# Reading a Nanobody Interface, Mutation by Mutation: CysO-Cysteine Peptidase

The most distinctive feature of this binding site is an arginine, a long, positively charged side chain carried on a helix, while most of the surrounding site is built from loops. The target is CysO-cysteine peptidase from Actinomycetota, an enzyme that releases cysteine from the small carrier protein CysO. The binder is a nanobody, a single antibody domain. Every structure and every binding effect described here is a computed prediction; nothing was measured at the bench.

Target sequence: MLRIDRSIYDQIVAHARRDHPDEACGVVAGPEGSDRPERFVEMINAERSPTFYRFDSLEQLKVWREMDDNDEEPVVIYHSHTATEAYPSRTDISYASEPGAHYVLVSTRDSDTVEFRSYRIVDGEVTEEPVQVTGGDRGGQ

Starting binder sequence: EVQLVESGGGVVQPGGSLRLSCVASRIDISLYPMAWYRQTPGNQRDWLATIFVNGIEYYADSVKGRFTVSRDNAKNTVYLQMNSLRPEDTALYYCRDGEYGYWGQGTLVTVSS

Co-folded model of the target and the binder:
């Protein structure tokens, strides 16, 4: 299960919608071992395309070093799809290198609907998990 | 393994037109997005256009209005119609599948006066 604060959920969705039709990507850092996404880090899609994403290598190195310096780890790794469902492509699966992370997909194919899904990707195996949005909730669960 | 073979490149004068083809094998292009890129020497490949299964097409600003991506699912082929060509369109053109990320070998387009 991914437990994620409303404010971070909203920032991920906003980034995906802002960058549409380019795929958006980034990380949410949290304290090592906490499984708590706390610090939203928007990142550059080096592909600059609606079909694929790839972190800029220098930015990725900087962001991972910052997490190490703060005793953090990548709790969420997210990207968006612009015309397809929120499910990882074969390319996305092959490049998933953080088996401890929650892989979040947001689809921007329908501006009226929020498609926000979370997956575990371990050794090329994909498992969908429930998402629980916490804080700021006013309408129920 | 997936194979993508581009063709239709050549030499054309400014203002001219070319149609590129990308024939796929071992992938059914009717099921996946297909994309075109180009590369000039010393630079990374730049995304140009994508056609999605549902028919949505996206274009880079540099080619919007001049280039049109299309597909013929019966021939397992993707096309790039390039109109109003300019010297800056000179590049090696690649297709790429949107699921596995394979590249073709590329086809050279030269636009020269």
């Amino acid at each position: 299960m991914l437990r994620i604060d409303r404010s971070i959920y909203d920032q991920i969705v906003a980034h995906a919608r802002r960058d549409h039709p380019d795929e958006a990507c980034g990380v949410v850092a949290g304290p090592e071992g906490s499984d708590r996404p706390e610090r939203f880090v928007e990142m550059i899609n080096a592909e600059r395309s609606p079909t694929f994403y790839r972190f800029d290598s220098l930015e990725q190195l900087k962001v991972w070093r910052e997490m190490d310096d703060n005793d953090e780890e990548p709790v969420v790794i997210y990207h968006s799809h612009t015309a397809t469902e929120a499910y990882p492509s074969r390319t996305d699966i092959s490049y998933a290198s953080e088996p401890g992370a929650h892989y979040v997909l947001v689809s921007t194919r329908d501006s009226d609907t929020v498609e926000f899904r979370s997956y575990r990707i371990v050794d090329g195996e994909v498992t969908e998990e429930p998402v629980q949005v916490t804080g700021g909730d006013r309408g129920g669960q | 393994e997936v194979q993508l073979v581009e063709s239709g490149g050549g030499v054309v004068q400014p203002g001219g037109s070319l149609r590129l083809s990308c024939v796929a094998s071992r992938i059914d292009i009717s099921l996946y997005p297909m994309a075109w890129y180009r590369q000039t020497p010393g630079n990374q490949r730049d995304w140009l256009a994508t056609i999605f299964v549902n028919g949505i097409e996206y274009y880079a600003d540099s080619v919007k209005g001049r280039f049109t991506v299309s597909r013929d699912n019966a021939k397992n082929t993707v096309y790039l119609q390039m109109n109003s060509l300019r010297p800056e369109d000179t590049a090696l053109y690649y297709c790429r599948d949107g699921e596995y990320g394979y590249w073709g070998q590329g086809t050279l387009v030269t636009v020269s006066s």

Residues are numbered sequentially along each chain, so binder numbers do not follow an antibody numbering scheme.

The distinctive arginine is the target's R90, next to T91. The loops add an acidic residue, E47, an aromatic one, F52, and a run of small or compact residues: P21, S49, P50, T51, A83 and T84. In the starting model, the binder's CDR2 covers the proline and threonine patch with T50, F52 and Y58. Its CDR3 places R96 in a salt bridge with the target's E47, and E99, Y100 and G101 near R90 and T91.

Each mutant below is compared with the working design, the best binder found up to that point.

## G101H

G101 lies in CDR3, where its backbone hydrogen-bonds to the target's T91. The mutation replaces a residue with no side chain by histidine.

The predicted affinity of the G101H variant, set against the working design, comes out behind. The starting binder therefore remains the working design. The model gives no reliable placement for H101, so its contacts cannot be read. A likely reason is bulk: glycine fits where a ring may not.

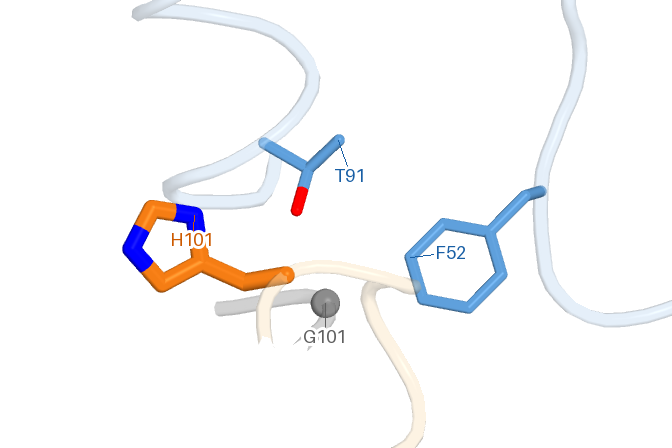
Close-up of G101H laid onto the earlier design's pose, with the old side chain in gray, the new one in orange and the target's F52 and T91 in blue. Only one of the repeated predictions is pictured each time, with dashes for its possible hydrogen bonds; the text follows the consensus of the predictions, so the two can differ.

## T50V

T50 sits in CDR2, hydrogen-bonding to the target's T51 and packing against it. Valine has a similar size but no hydroxyl group.

Scored as a prediction, the T50V variant earns a verdict of strongly beneficial, and it becomes the working design. V50 now packs on the target's P50 instead of T51. Elsewhere, the binder's P33 gains contact with T51, Y37 hydrogen-bonds to S49, and W47 reaches P21, while Y58 loses P50 and E99 gives up some of its contacts. The probable reason is that a nonpolar side chain suits a proline better than a polar one does.

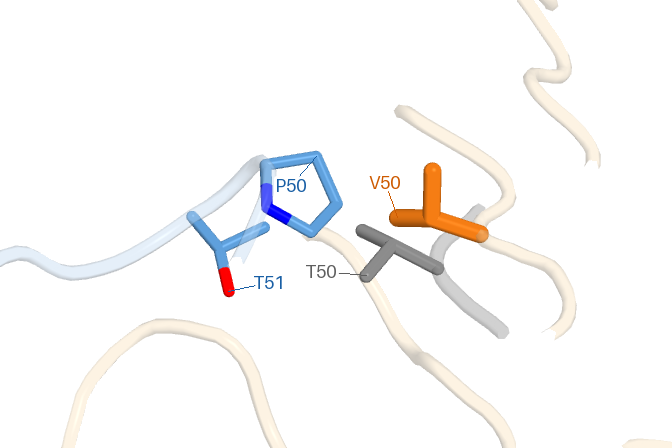
Close-up of T50V beside the target's P50 and T51.

## P33N and G101L

Two mutations arrive together. P33, in CDR1, packs on the target's T51. G101 now makes only marginal contact with the target's F52. Asparagine brings polarity to the first position, and leucine brings bulk to the second.

Under P33N and G101L, the predicted affinity of this binder moves sharply downward, and the working design is unchanged. Neither new residue has a dependable modelled position. Leucine's bulk at a glycine position may contribute, but the pair cannot be separated here.

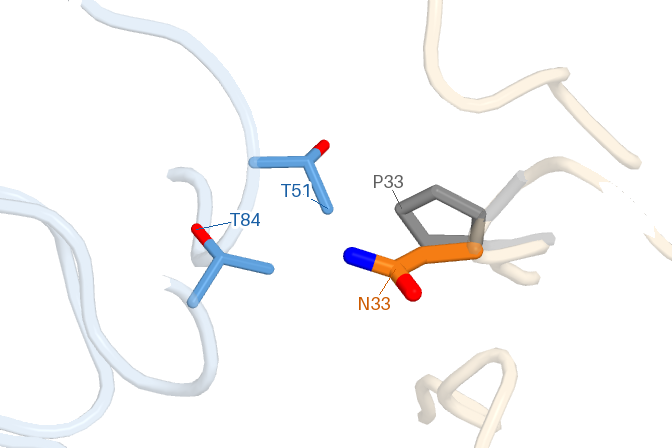
Close-up of P33N laid onto the earlier design's pose, with the target's T51 and T84.

## F52S

The binder's F52, in CDR2, lays an aromatic ring against the target's T51, A83 and T84. Serine is small and polar.

The F52S variant, set against the working design, is predicted to be a far weaker binder of the target, and it is not carried forward. The model cannot place S52 with confidence. The loss plausibly reflects size, since serine has too little surface to replace the ring's packing.

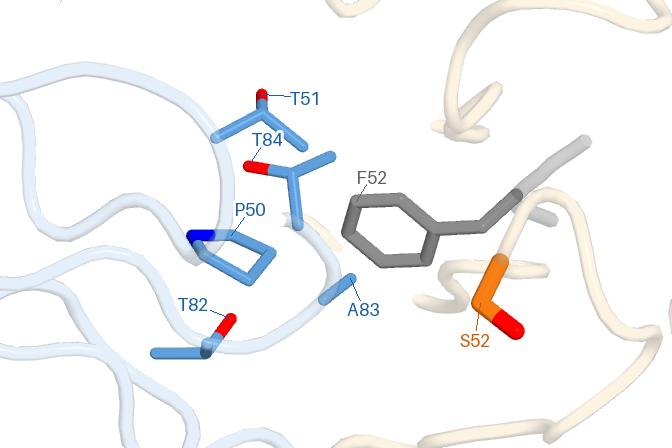
Close-up of F52S, with the target's P50, T51, T82, A83 and T84.

## V50T and Y58N

Both mutations fall in CDR2. V50 packs on the target's P50. Y58 hydrogen-bonds to H20, packs on H20, P21 and T82, and uses its side chain to hydrogen-bond to the backbone of T82. The first mutation restores the original threonine; the second swaps an aromatic ring for a short amide.

Provided V50T and Y58N are present, the binder's hold on the target is expected to loosen greatly, so the working design stands. No trustworthy pose emerges for either residue. Losing nonpolar surface at both positions is a reasonable explanation, though the shares of the two mutations remain unknown.

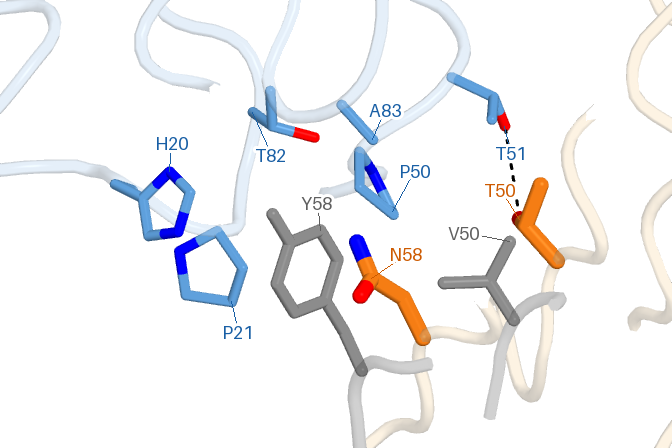
Close-up of Y58N and V50T, with the target's H20, P21, P50, T51, T82 and A83.

## D97M

D97 is a CDR3 residue that only grazes the target's F52. Methionine removes its negative charge and adds a flexible, nonpolar chain.

In summary, for D97M and binding to the target, the predicted direction is steeply downward, and the mutation is dropped. M97 has no well-defined place in the model. The contacts do not explain so large an effect, because D97 touches so little of the target to begin with.

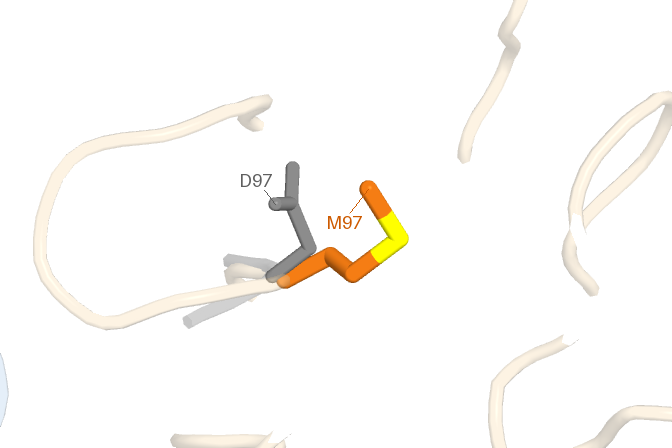
Close-up of D97M laid onto the earlier design's pose, with no target residue near enough to be drawn.

## E99R, Y100F and G101I

Three neighbors in CDR3 change at once. The backbone of E99 hydrogen-bonds to the target's T91, Y100 hydrogen-bonds to R90 and packs on it, and G101 lies at the margin of the target's F52. The mutations reverse a charge, remove a hydroxyl and add a branched side chain.

The predicted affinity of the triple variant, set against the working design, comes out far behind, and none of the three is kept. The model does not settle on a position for any of them. One candidate reason is charge, since R99 would bring a second positive group near R90, but the blame cannot be divided.

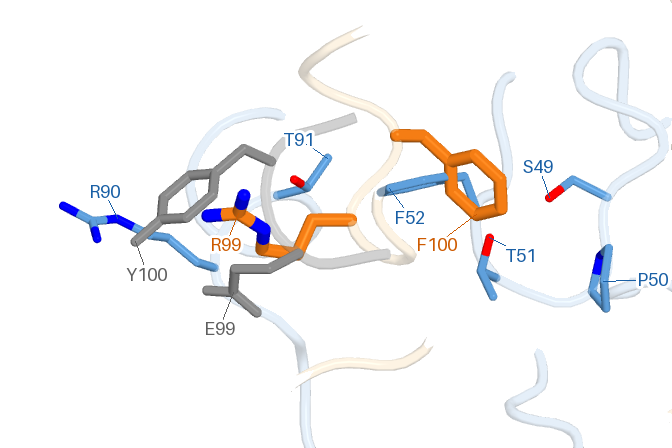
Close-up of E99R and Y100F laid onto the earlier design's pose, with the target's S49, P50, T51, F52, R90 and T91.

## G101V

Here G101, with its slight contact to the target's F52, changes alone. Valine is compact but branched.

Scored as a prediction, the G101V variant receives a verdict of strongly detrimental, and glycine stays. V101 cannot be located reliably. The result fits the idea that this position tolerates added bulk poorly.

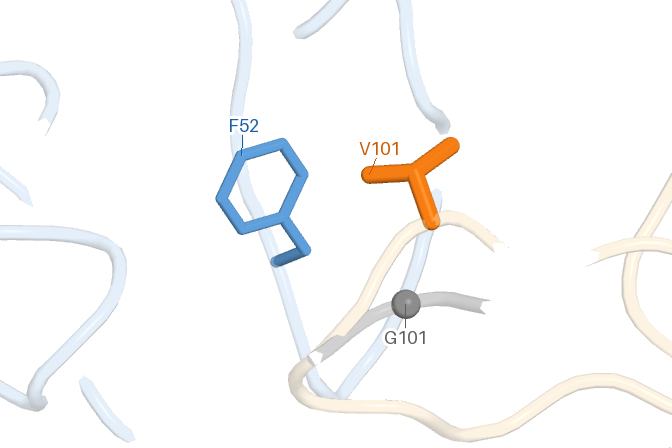
Close-up of G101V beside the target's F52.

## G98S

G98, also in CDR3, comes only loosely near the target's T51 and F52. Serine adds a small hydroxyl-bearing side chain.

Under G98S, the predicted affinity of this binder moves downward, and the working design is retained. This time the new residue is visible: S98 hydrogen-bonds to T51 and packs on it, while the binder's P33 loses its own contact with T51. The exchange may cost more than it gains, but the contacts alone do not prove it.

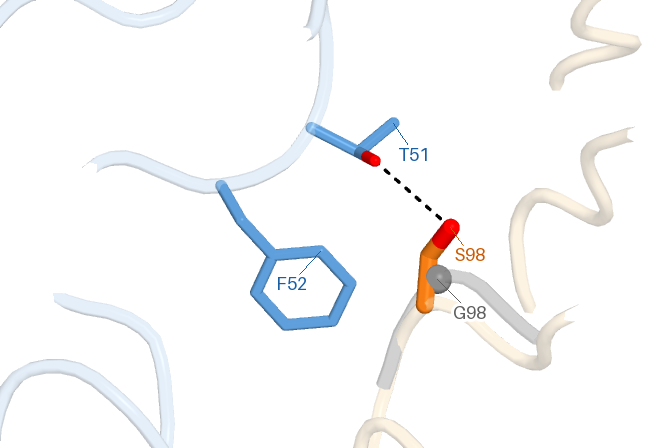
Close-up of G98S, with the target's T51 and F52.

## F52W and Y58F

Two CDR2 aromatics change together. The binder's F52 packs on the target's T51, A83 and T84. Y58 hydrogen-bonds to H20 and to the backbone of T82, and packs on H20, P21 and T82. Tryptophan enlarges the first ring system; phenylalanine strips the hydroxyl from the second.

The double variant, set against the working design, is predicted to be a stronger binder of the target, and both mutations are carried forward. W52 keeps its predecessor's contacts and adds P50. F58 gives up the hydrogen bonds but packs on P21, P50, T82 and A83. Two nearby contacts with A83, from N54 and I56, disappear. Greater nonpolar coverage of the prolines and A83 probably helps, although the pair was not split.

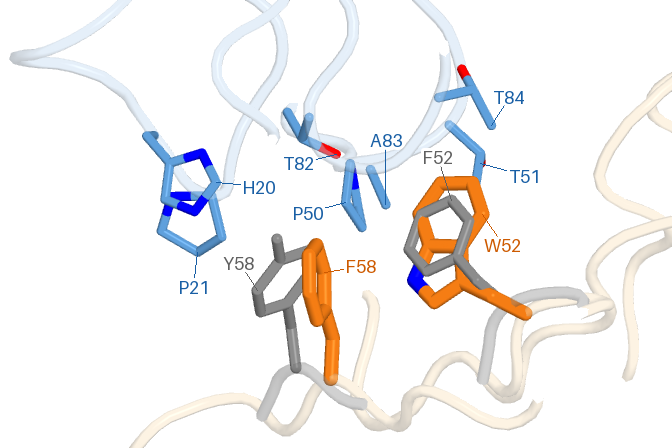
Close-up of Y58F and F52W, with the target's H20, P21, P50, T51, T82, A83 and T84.

## Y32D, W52Y and F58N

Y32, in CDR1, sits at the fringe of R90. W52 packs on P50, T51, A83 and T84, and F58 on P21, P50, T82 and A83. The mutations introduce an acid, a smaller aromatic and a polar amide, respectively.

Provided Y32D, W52Y and F58N are present, the binder's hold on the target is expected to loosen greatly, and the working design does not change. The model offers no firm pose for any of the three. Reduced nonpolar packing in CDR2 is a plausible cause, but the mutations are not tested separately.

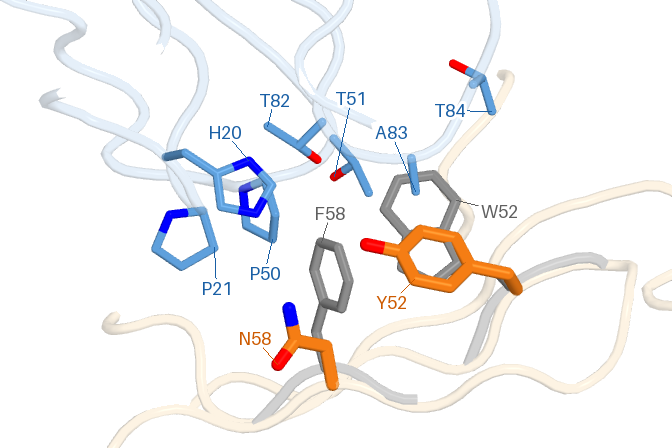
Close-up of W52Y and F58N laid onto the earlier design's pose, with the target's H20, P21, P50, T51, T82, A83 and T84.

## Y32D, E57L and Y100V

Y32 again starts at the fringe of R90. E57, in CDR2, has no lasting contact with the target, and Y100, in CDR3, hydrogen-bonds to R90. They become an acid, a nonpolar leucine and a smaller nonpolar valine.

In summary, for Y32D, E57L and Y100V and binding to the target, the predicted direction is upward, and all three join the working design. D32 forms a salt bridge with R90. L57 still lacks a steady contact, and V100 only skims F52, R90 and T91 of the target. The backbone of G98 gains a hydrogen bond to T51, and the side chain of E99 gains hydrogen bonds to T91. Opposite charges at D32 and R90 offer the clearest reason, but no single mutation can claim the gain.

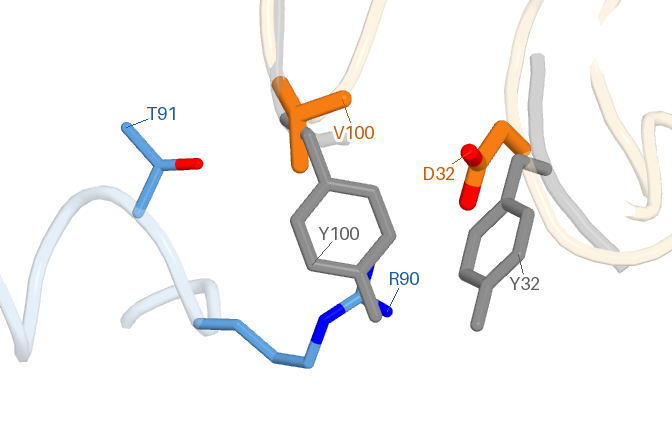
Close-up of Y100V and Y32D, with the target's R90 and T91.

## D32K and I56T

D32 holds its salt bridge with R90, while I56, in CDR2, lightly touches A83. Lysine reverses the charge at the first position, and threonine adds polarity at the second.

The predicted affinity of the double variant, set against the working design, comes out far behind, so both mutations are discarded. Neither residue is placed convincingly. Lysine facing arginine would replace attraction with repulsion, a likely contributor, though I56T may matter too.

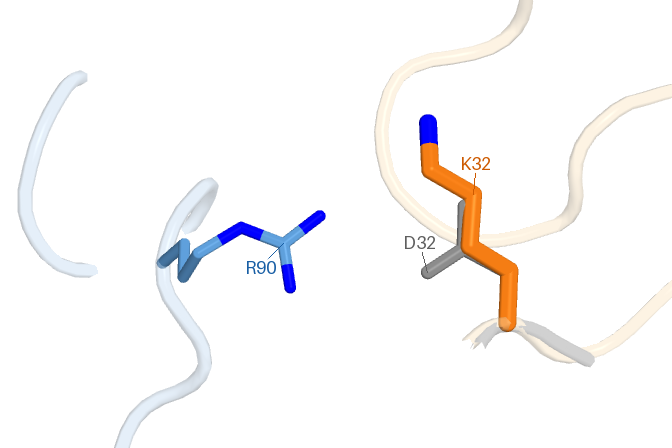
Close-up of D32K laid onto the earlier design's pose, with the target's R90.

## P33F

P33 packs on T51 from CDR1. Phenylalanine is larger and aromatic.

Scored as a prediction, the P33F variant draws a verdict of strongly detrimental, and proline remains. F33 packs on both T51 and F52 of the target, yet V50 shifts from P50 to T51, and hydrogen bonds from G98 and E99 are lost. The larger ring perhaps disturbs its neighbors more than its own contacts repay.

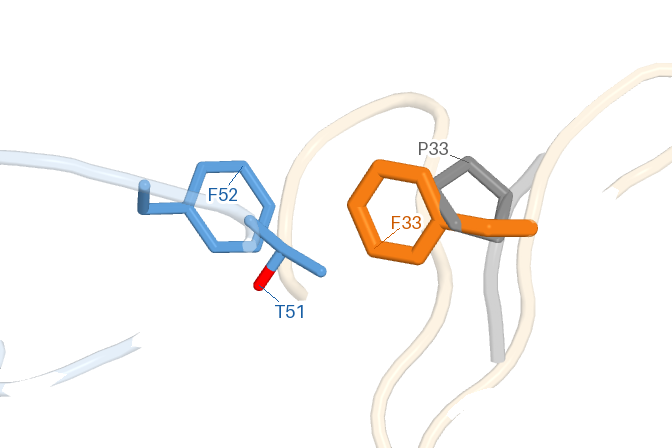
Close-up of P33F, with the target's T51 and F52.

## F58S and R96V

F58 packs on P21, P50, T82 and A83. R96, in CDR3, pairs its charge with E47 and packs on the target's F52. Serine removes the ring, and valine removes the charge.

Under F58S and R96V, the predicted affinity of this binder moves sharply downward, and the working design survives intact. The model assigns neither residue a secure position. Lost aromatic packing and a lost salt bridge could each contribute, in proportions that remain unknown.

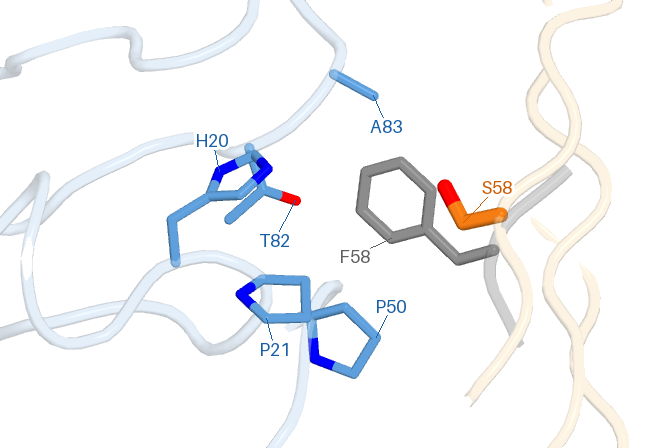
Close-up of F58S, with the target's H20, P21, P50, T82 and A83.

## The final design

The best design overall is the one carrying T50V, F52W, Y58F, Y32D, E57L and Y100V. It is predicted to bind far better than the starting nanobody.

Final binder sequence: EVQLVESGGGVVQPGGSLRLSCVASRIDISLDPMAWYRQTPGNQRDWLAVIWVNGILFYADSVKGRFTVSRDNAKNTVYLQMNSLRPEDTALYYCRDGEVGYWGQGTLVTVSS

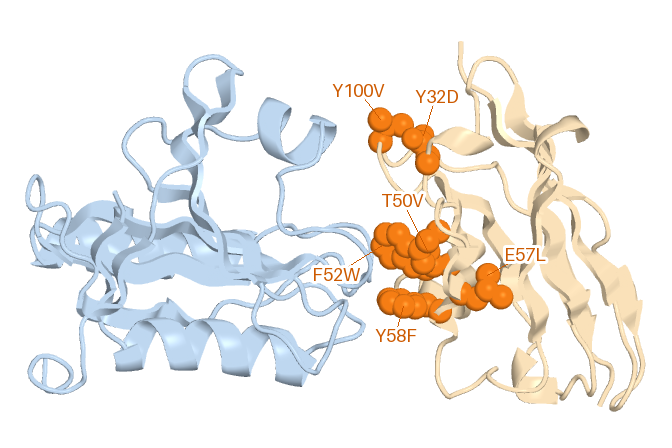
The whole final complex, with the target in pale blue, the binder in pale orange and the side chains that differ from the start as orange spheres.

## What this target wants from a binder

The predictions favor a nonpolar CDR2 against the target's P21, P50 and A83. Position 50 suits valine, the one change there with a clear result of its own. Position 52 calls for a large aromatic: serine alone does badly, and tryptophan appears in the best design. Position 58 also seems to want an aromatic ring, since every variant with asparagine or serine there fares poorly, though always alongside other mutations.

Charge matters at the edges of this patch. An acid at position 32 can pair with R90, and R96 can pair with E47. Both pairings make chemical sense, but neither was tested in isolation. E99 is worth keeping for its hydrogen bonds to T91, with the same caution.

The predictions also favor leaving tight positions alone. P33 does not welcome phenylalanine, G98 does not welcome serine, and G101 fares worse with every side chain tried. D97 should stay as well, even though its contacts do not show why. The broader lesson is that a new contact is not automatically a gain: S98 and F33 both touch the target more, yet both are predicted to weaken binding.